# Mutating a minibinder against a SufE family protein

The target is a SufE family protein from unclassified Chloroflexota.

Target sequence: MTQLPARLQEIVEDFSYCEGQEKLEYLLQFAESLPPLPEWLYDKRDQMDHVHECMTPVFVYAEEKNGRLTFHFDIPPESPTVRGYAAILQQGLQGVTPTELLAIPDDFYYQMGLQHVLSAQRLNGISAILAHMKALAQDIQSR

Starting minibinder: MKFTKEDKKFMEKLVNNYYFKLAVRVHTRKAVHKTGATDPKEIEEIYKEVQLRLLIEAVKKKRQ

In silico complex, binder last:
């Protein structure tokens, strides 16, 4: 049994009440909630991790304060599926520790039913986002 | 919570937004399932409560 952080579990559960193509539409709603990079990251894009598995430019940065993580994303508005998933991860993982993040299965999105509304190519891209976030968390944890 | 004229105009526009209506539908299904409600009048009250909660949350976010 996989235990997800409380907010992420809440979002995953909400998706179980989406029917058919509503899952895709609900994902796209999250895309509008992805905030822009904070100003202090504007000139530090070279310090962001490039998720090269995605067909579009996806960059992620892990901010650590007092052992807890906040993730920032730079993803073009033309990529709403990827933006939606990134927003879910950002909200659902806000303030988790590296240990909590590393415990999450890379394929937890199957619990949301996204495999029924996204192509295999999109699924591979989004699963890579969480893997890159885990690598960043592991790097922070080893310091 | 006290709503301004601008808040009420924002809420009137939002209730017709496609993604807002979807969110209300999803959260209503969840609340109905968790309470076991089957009476149509009770379900209607749940719908209204969910809609109001989501409107209040949206107003708070807009004010930030």
């Amino acid at each position: 049994m996989t235990q997800l952080p409380a907010r992420l579990q809440e979002i995953v559960e909400d998706f179980s009440y989406c029917e058919g193509q509503e899952k895709l539409e609900y994902l796209l709603q999250f895309a509008e909630s992805l905030p822009p990079l904070p100003e202090w990251l504007y000139d530090k894009r070279d310090q962001m991790d490039h998720v090269h598995e995605c067909m579009t430019p996806v960059f992620v940065y892990a901010e650590e304060k007092n052992g807890r993580l906040t993730f920032h994303f730079d993803i073009p508005p033309e990529s709403p599926t990827v933006r939606g998933y990134a927003a879910i991860l950002q909200q659902g993982l806000q303030g988790v520790t590296p240990t909590e993040l590393l415990a999450i299965p890379d394929d937890f999105y199957y619990q949301m039913g996204l495999q029924h509304v996204l192509s295999a190519q999109r699924l591979n891209g989004i699963s890579a986002i969480l893997a890159h976030m885990k690598a960043l968390a592991q790097d922070i944890q080893s310091r | 919570m006290k709503f301004t004229k601008e808040d009420k105009k924002f809420m009137e526009k939002l209730v017709n937004n496609y993604y807002f209506k979807l969110a209300v539908r999803v959260h209503t299904r969840k609340a109905v399932h968790k309470t076991g409600a089957t009476d149509p009048k009770e379900i209607e009250e749940i719908y209204k409560e969910v809609q109001l909660r989501l409107l209040i949350e949206a107003v708070k976010k807009k004010r930030q």

All structures and binding changes here are computed predictions, and none has been confirmed by measurement.

## p.Ala23Val and p.Val24Ile

Q: Binder Ala23 grazes target Tyr26 and Gln29, while binder Val24 has no lasting contact. What does enlarging both do?

A: Predicted affinity rises, and this variant becomes the working design. Val23 packs against both target residues, while Ile24 remains uninvolved. Valine probably fills spare room, though neither mutation is tested alone.

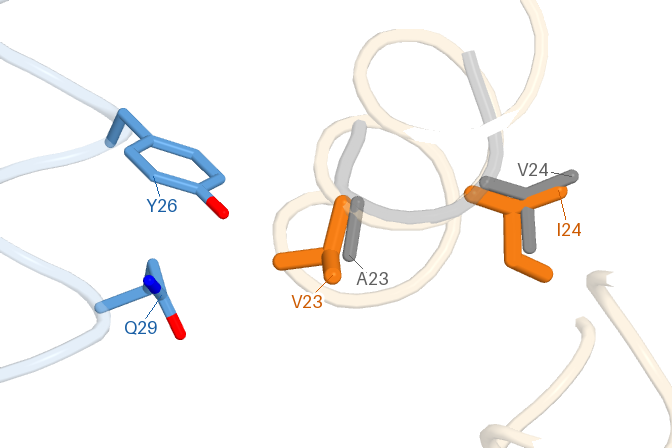
p.Ala23Val and p.Val24Ile with target Tyr26 and Gln29, showing old side chains in gray, new ones in orange and target residues in blue. Each close-up shows one of several predicted models, with close polar atoms joined by dashes; only those that persist from model to model count as bonds in the text.

## p.Tyr19His and p.Leu22Asn

Q: Binder Tyr19 rests on target Glu25, Leu28 and Gln29, and binder Leu22 on target Glu22, Glu25 and Tyr26. How do more polar replacements fare?

A: The variant is far inferior by the score and cannot be placed reliably on the target. Asparagine may be a poor substitute for leucine's nonpolar surface.

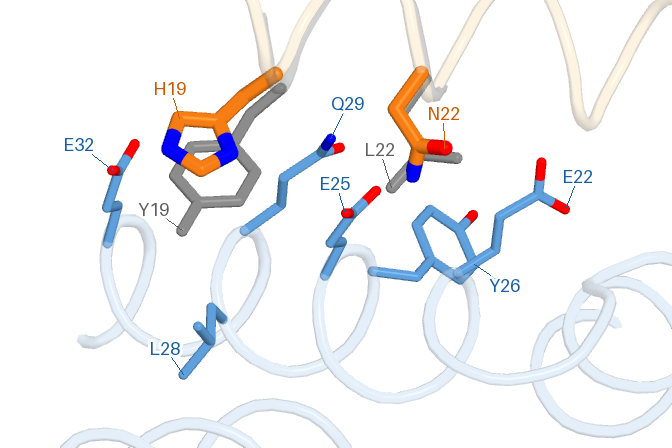
p.Tyr19His and p.Leu22Asn with target Glu22, Glu25, Tyr26, Leu28, Gln29 and Glu32.

## p.Tyr19Trp, p.Leu22Thr and p.Lys34Trp

Q: Binder Tyr19 and Leu22 flank target Glu25, and binder Lys34 forms a salt bridge with target Glu13. What happens when all three change?

A: Predicted affinity falls steeply, with no dependable binding geometry. Threonine is shorter than leucine and tryptophan cannot form a salt bridge, so both packing and attraction may suffer.

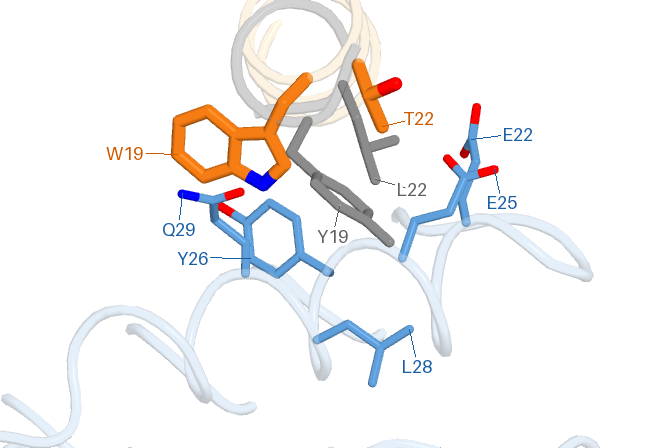
p.Tyr19Trp and p.Leu22Thr with target Glu22, Glu25, Tyr26, Leu28 and Gln29.

## p.Val23Arg and p.Val26Ile

Q: Binder Val23 touches target Tyr26 and Gln29, and binder Val26 nestles among target Asp14, Tyr17, Cys18 and Tyr26. Do larger side chains suit them?

A: This is a much poorer predicted binder. Ile26 keeps valine's partners, but Arg23 only skims target Tyr26. Binder His27 loses its hydrogen bond to that tyrosine, and binder Tyr19 leaves target Leu28. The added bulk may disturb the helix's seating.

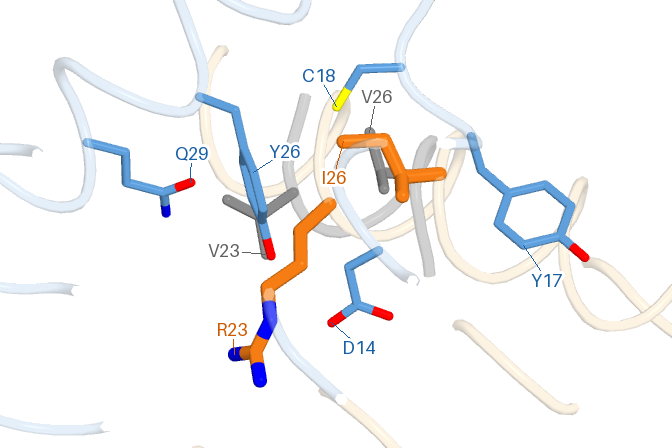
p.Val26Ile and p.Val23Arg with target Asp14, Tyr17, Cys18, Tyr26 and Gln29.

## p.Tyr18Phe, p.Leu22Trp and p.Arg25Lys

Q: Binder Tyr18 hydrogen-bonds to target Glu25, binder Leu22 packs beside it, and binder Arg25 pairs with target Glu22. Where do these swaps lead?

A: Predicted affinity falls sharply, and the complex is uncertain. Phenylalanine lacks the bonding hydroxyl, and tryptophan may overfill leucine's space.

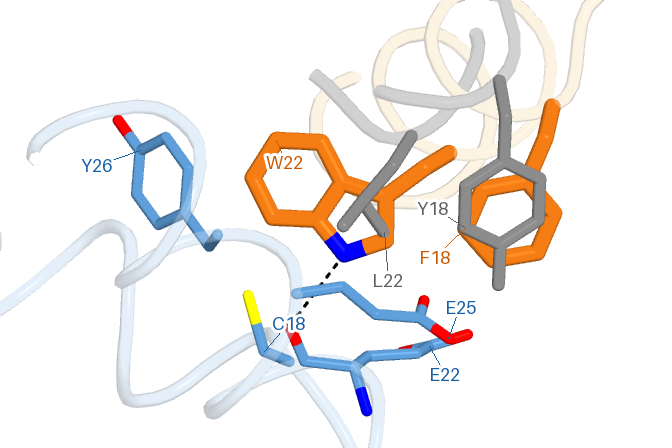
p.Leu22Trp and p.Tyr18Phe with target Cys18, Glu22, Glu25 and Tyr26.

## p.Tyr19Gln, p.Arg25Lys and p.Lys30Arg

Q: Binder Tyr19 covers target Glu25, Leu28 and Gln29. Binder Arg25 pairs with target Glu22, and binder Lys30 with target Glu13 and Asp14. What follows if the ring goes but the charges stay?

A: The variant is inferior by the score. Lys25 keeps its salt bridge, and Arg30 trades target Glu13 for Glu10. Gln19 retains only target Gln29, and binder Tyr18 loses its hydrogen bond. Reduced packing is one plausible cause.

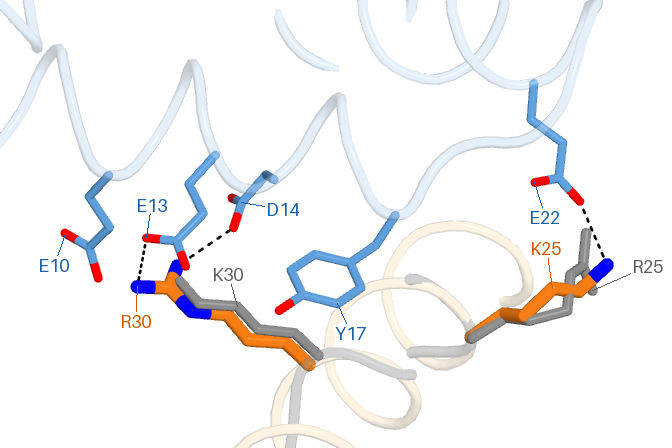
p.Lys30Arg and p.Arg25Lys with target Glu10, Glu13, Asp14, Tyr17 and Glu22.

## p.Val26Ile, p.Lys30Thr and p.Lys34His

Q: Binder Val26 and Lys30 lie against target Tyr17, and binder Lys30 and Lys34 both pair with target Glu13. How does replacing the trio turn out?

A: A far poorer predicted binder results, with no trustworthy placement. Removing both lysines probably leaves target Glu13 without a charged partner.

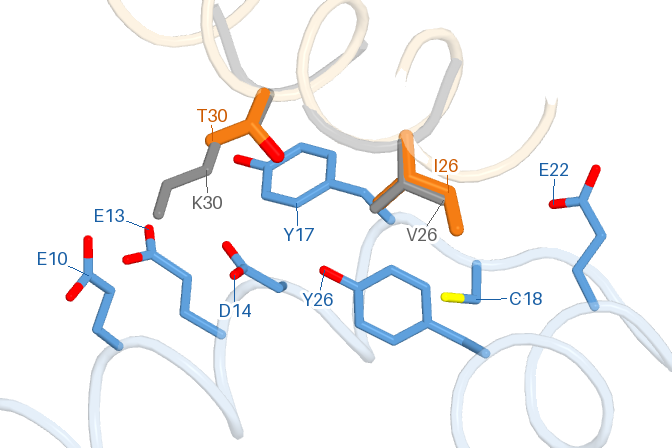
p.Val26Ile and p.Lys30Thr, overlaid on the earlier design's pose, with target Glu10, Glu13, Asp14, Tyr17, Cys18, Glu22 and Tyr26.

## p.Tyr19Phe, p.Arg29Thr and p.Lys30Arg

Q: Binder Arg29 bridges target Glu19 and Glu22 and hydrogen-bonds to the backbone of target Tyr17. Binder Tyr19 reaches target Leu28, and binder Lys30 pairs with target Glu13 and Asp14. What do these mutations do?

A: Predicted affinity falls. Thr29 merely packs on target Tyr17, although binder Arg25 takes over the backbone bond. Phe19 misses target Leu28, and Arg30 pairs with target Glu10 and Asp14. Binder Val26 loses some packing and binder Lys34 its salt bridge. The lost charge pairs likely contribute.

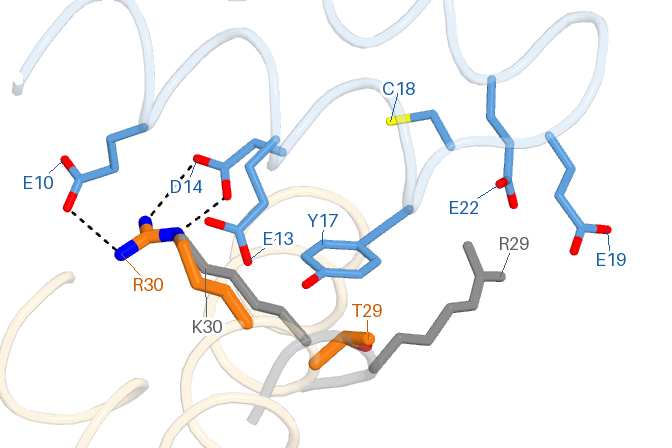
p.Lys30Arg and p.Arg29Thr with target Glu10, Glu13, Asp14, Tyr17, Cys18, Glu19 and Glu22.

## p.Arg29Ile and p.Lys30Arg

Q: Binder Arg29 and Lys30 both touch target Tyr17 while pairing with nearby acids. What comes of isoleucine and arginine here?

A: By the score, the variant is greatly inferior, and its position on the target is unresolved. Isoleucine offers neither charge nor side-chain hydrogen bonds, which may explain the drop.

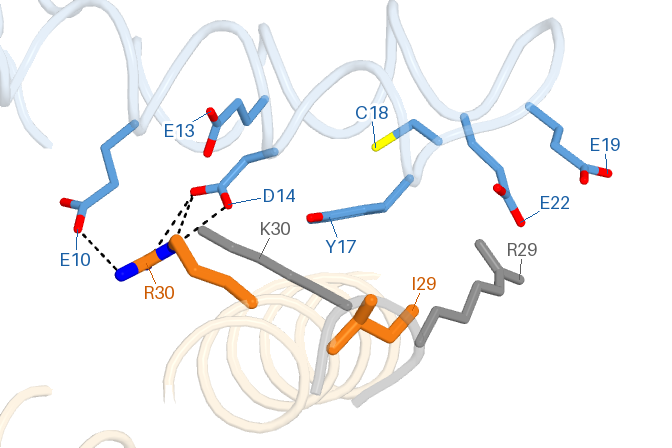
p.Lys30Arg and p.Arg29Ile with target Glu10, Glu13, Asp14, Tyr17, Cys18, Glu19 and Glu22.

## p.Tyr19His, p.Glu42Ala and p.Leu52Met

Q: Binder Tyr19 packs against target Glu25, Leu28 and Gln29, while binder Glu42 and Leu52, in the third helix, make no steady contact. How does this combination do?

A: It is a better predicted binder and becomes the working design. His19 hydrogen-bonds to target Glu25, while binder Tyr18 gives up that bond. The histidine also keeps the packing on target Leu28 and Gln29, so a compact polar ring seems to fit. Ala42 and Met52 stay off the interface but could contribute. The result also points to Asn22 as the trouble in the earlier histidine variant.

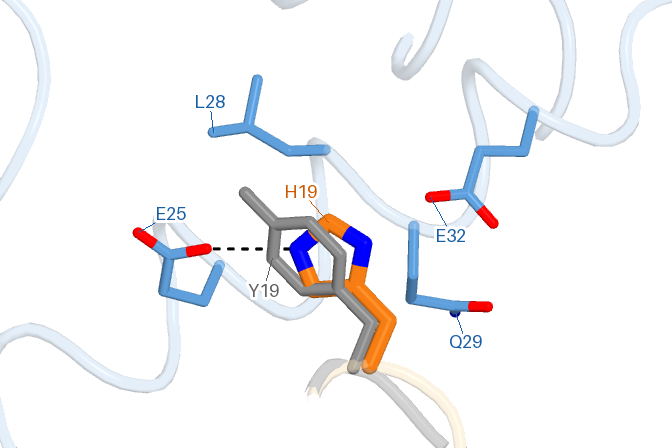
p.Tyr19His with target Glu25, Leu28, Gln29 and Glu32.

## p.Val23Gln, p.Lys30Gly and p.Lys34Arg

Q: Binder Val23 leans on target Tyr26 and Gln29, and binder Lys30 and Lys34 share target Glu13. What is the effect of changing them together?

A: Predicted affinity falls a long way, and no convincing complex emerges. Glycine removes a charged side chain and tends to loosen helices, making it a likely contributor.

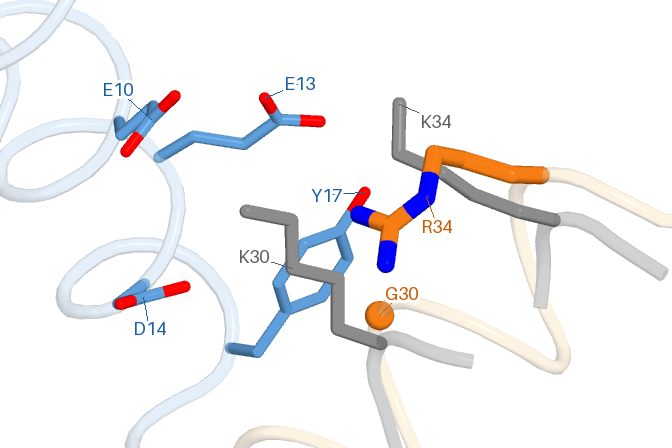
p.Lys30Gly and p.Lys34Arg with target Glu10, Glu13, Asp14 and Tyr17.

## p.Lys2Asn and p.Lys9Glu

Q: Binder Lys2, in a loop, and Lys9, in the first helix, have no regular target partners. Does their charge matter?

A: Predicted affinity is about level, so the working design stands. Neither replacement engages the target, suggesting that charge matters little here.

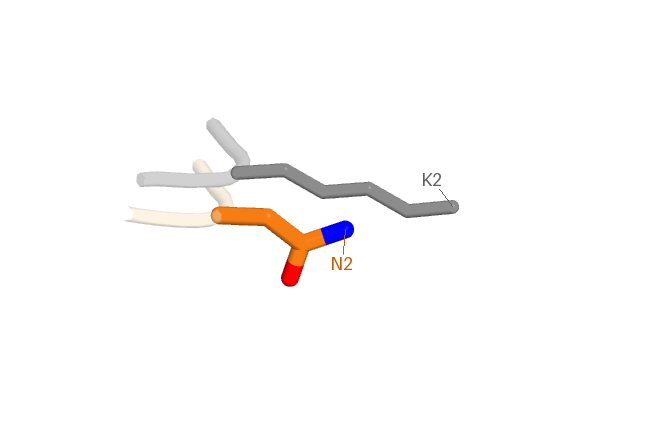
p.Lys2Asn, with no target residue near enough to draw.

## p.Leu22Phe and p.Lys30Tyr

Q: Binder Leu22 touches target Tyr26, and binder Lys30 touches target Tyr17 while bridging Glu13 and Asp14. How do aromatic rings fare beside those tyrosines?

A: The variant is a much poorer predicted binder, without a reliable docking position. Phenylalanine may crowd its site, and tyrosine cannot replace lysine's charge.

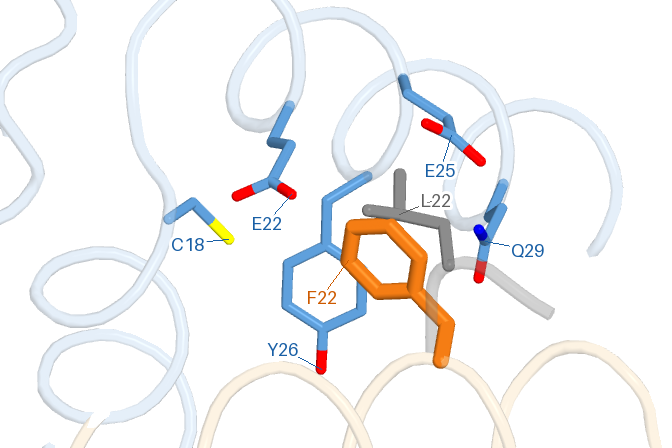
p.Leu22Phe with target Cys18, Glu22, Glu25, Tyr26 and Gln29.

## p.Ile24Val and p.Val32Ala

Q: Binder Ile24 and Val32 belong to the binding helix but make no sustained target contact. What does trimming them do?

A: The variant is roughly equal by the score and is not adopted. Both smaller residues remain uninvolved, which hints that Val23 drove the first gain.

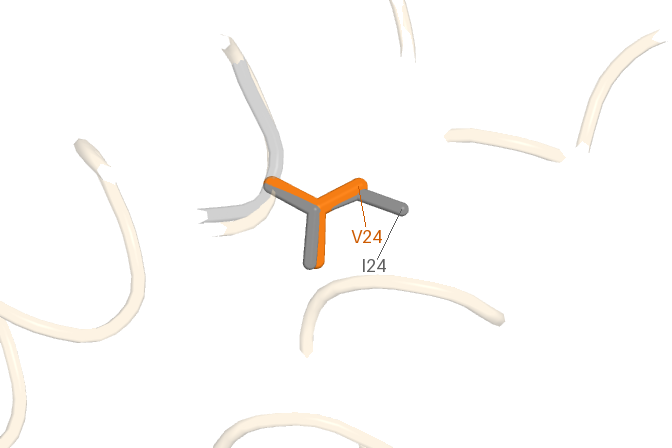
p.Ile24Val, with no target residue in drawing range.

## p.Tyr18Ile, p.Leu22Val and p.His27Lys

Q: Binder Tyr18 now only brushes target Glu25, while binder Leu22 packs on target Tyr26 and binder His27 hydrogen-bonds to it. What happens on replacing them?

A: Predicted affinity falls heavily. Ile18 has no steady partner, and Val22 no longer reaches target Tyr26. Lys27 exchanges the hydrogen bond for a salt bridge with target Asp14, but sits near the like-charged target Arg7. Releasing the tyrosine probably costs more than the new bridge returns.

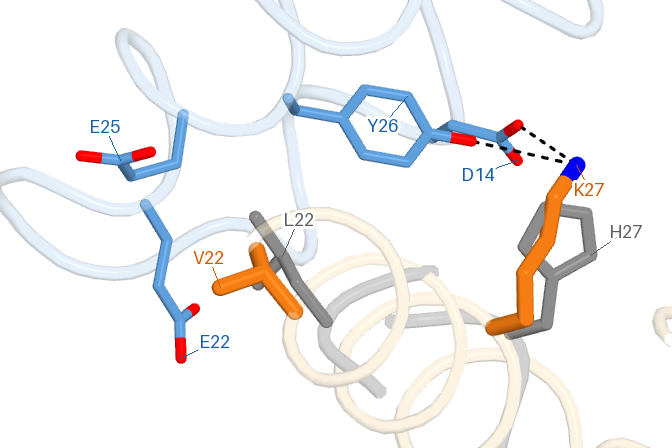
p.Leu22Val and p.His27Lys with target Asp14, Glu22, Glu25 and Tyr26.

## p.Tyr18Met and p.Leu22Phe

Q: Binder Tyr18 lightly touches target Glu25, and binder Leu22 sits against target Glu22, Glu25 and Tyr26. Can other hydrophobic residues stand in?

A: This variant is far inferior by the score, and its binding arrangement is unclear. Phe22 again accompanies a large drop, consistent with a site that suits leucine's shape.

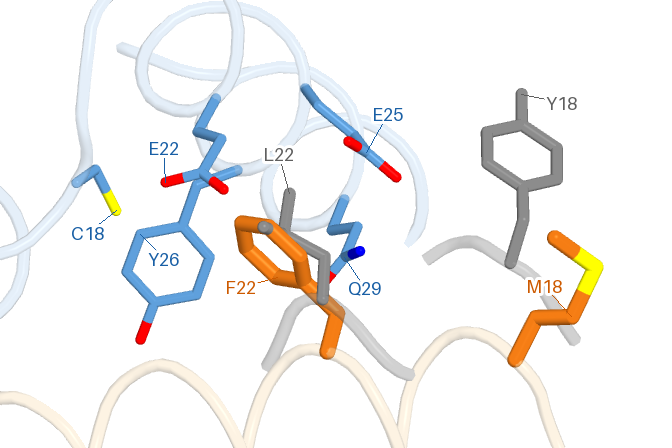
p.Leu22Phe and p.Tyr18Met with target Cys18, Glu22, Glu25, Tyr26 and Gln29.

## p.Arg29His, p.Lys30Tyr and p.Lys34Tyr

Q: Binder Arg29, Lys30 and Lys34 together pair with target Glu13, Asp14, Glu19 and Glu22. What do rings do in their place?

A: Predicted affinity falls drastically, leaving no credible placement. These largely neutral rings presumably cannot satisfy such an acidic surface.

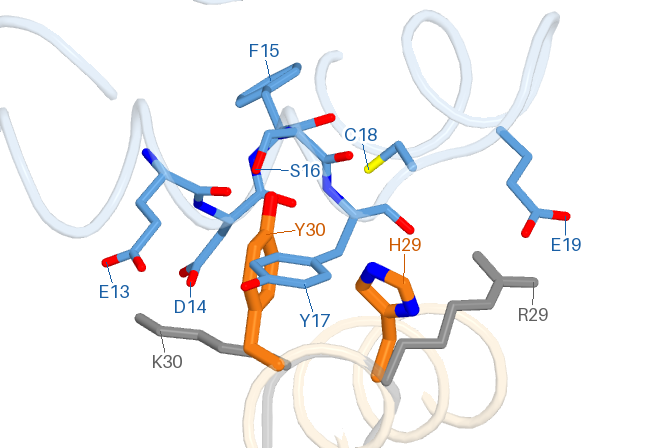
p.Lys30Tyr and p.Arg29His, overlaid on the earlier design's pose, with target Glu13, Asp14, Phe15, Ser16, Tyr17, Cys18 and Glu19.

## p.Glu49Ala and p.Lys61Arg

Q: Binder Glu49 and Lys61 lie in the third helix, with no persistent target contact. What does mutating them do?

A: The variant is superior by the score and becomes the working design. Neither new residue engages the target, so the contacts do not explain the gain.

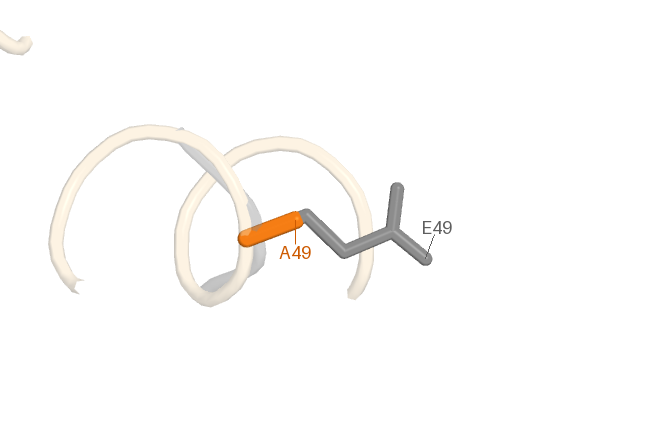
p.Glu49Ala, with no target residue close enough to show.

## p.His19Tyr and p.Leu22Met

Q: Binder His19 now hydrogen-bonds to target Glu25 and Glu32, and binder Leu22 packs on target Glu22, Glu25 and Tyr26. How do tyrosine and methionine compare?

A: They make a far poorer predicted binder. Met22 keeps leucine's partners, but Tyr19 loses histidine's hydrogen bonds and its contact with target Leu28. Binder Tyr18 regains its bond to target Glu25, while binder Val23 and Val26 shed packing. Both mutations may help unsettle the helix.

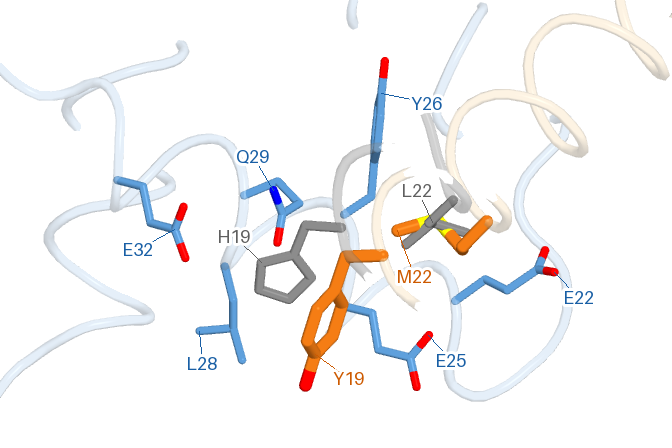
p.Leu22Met and p.His19Tyr with target Glu22, Glu25, Tyr26, Leu28, Gln29 and Glu32.

## The resulting design

The best design carries p.Tyr19His, p.Ala23Val, p.Val24Ile, p.Glu42Ala, p.Glu49Ala, p.Leu52Met and p.Lys61Arg. It is a far better predicted binder than the start, with a confidently modelled interface.

Final sequence: MKFTKEDKKFMEKLVNNYHFKLVIRVHTRKAVHKTGATDPKAIEEIYKAVQMRLLIEAVKRKRQ

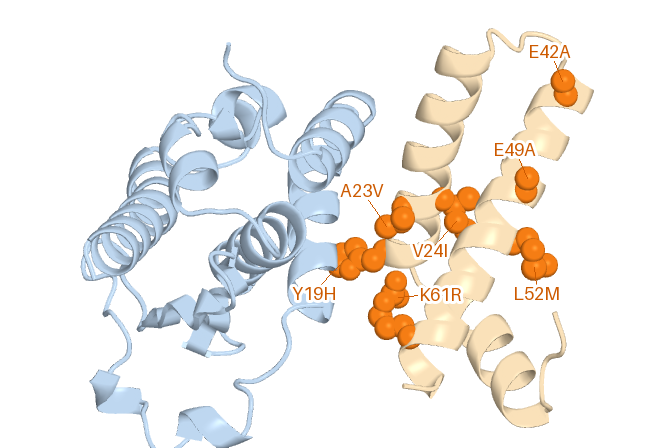
The final complex, with the target in pale blue, the binder in pale orange and side chains that differ from the start as orange spheres.

## What this target wants

The predictions favor a helix that lays compact nonpolar side chains around target Tyr26: binder Leu22, Val23 and Val26, with binder His27 adding a hydrogen bond. At one end, they favor a small polar ring at binder position 19, able to bond with target Glu25 and Glu32 while packing on Leu28 and Gln29. Binder Tyr18 adds packing on target Glu25.

Long, positive side chains suit the other acids. Binder Arg25 and Arg29 serve target Glu22, with Arg29 also reaching target Glu19, and binder Lys30 and Lys34 cover the patch formed by target Glu13 and Asp14. Binder His33 packs against and hydrogen-bonds to target Tyr17.

The predictions disfavor neutralizing those charges, placing long polar residues at binder position 23, or replacing binder Leu22, whose every substitution comes with a large drop. Because mutations always arrive in groups, these preferences remain inferences.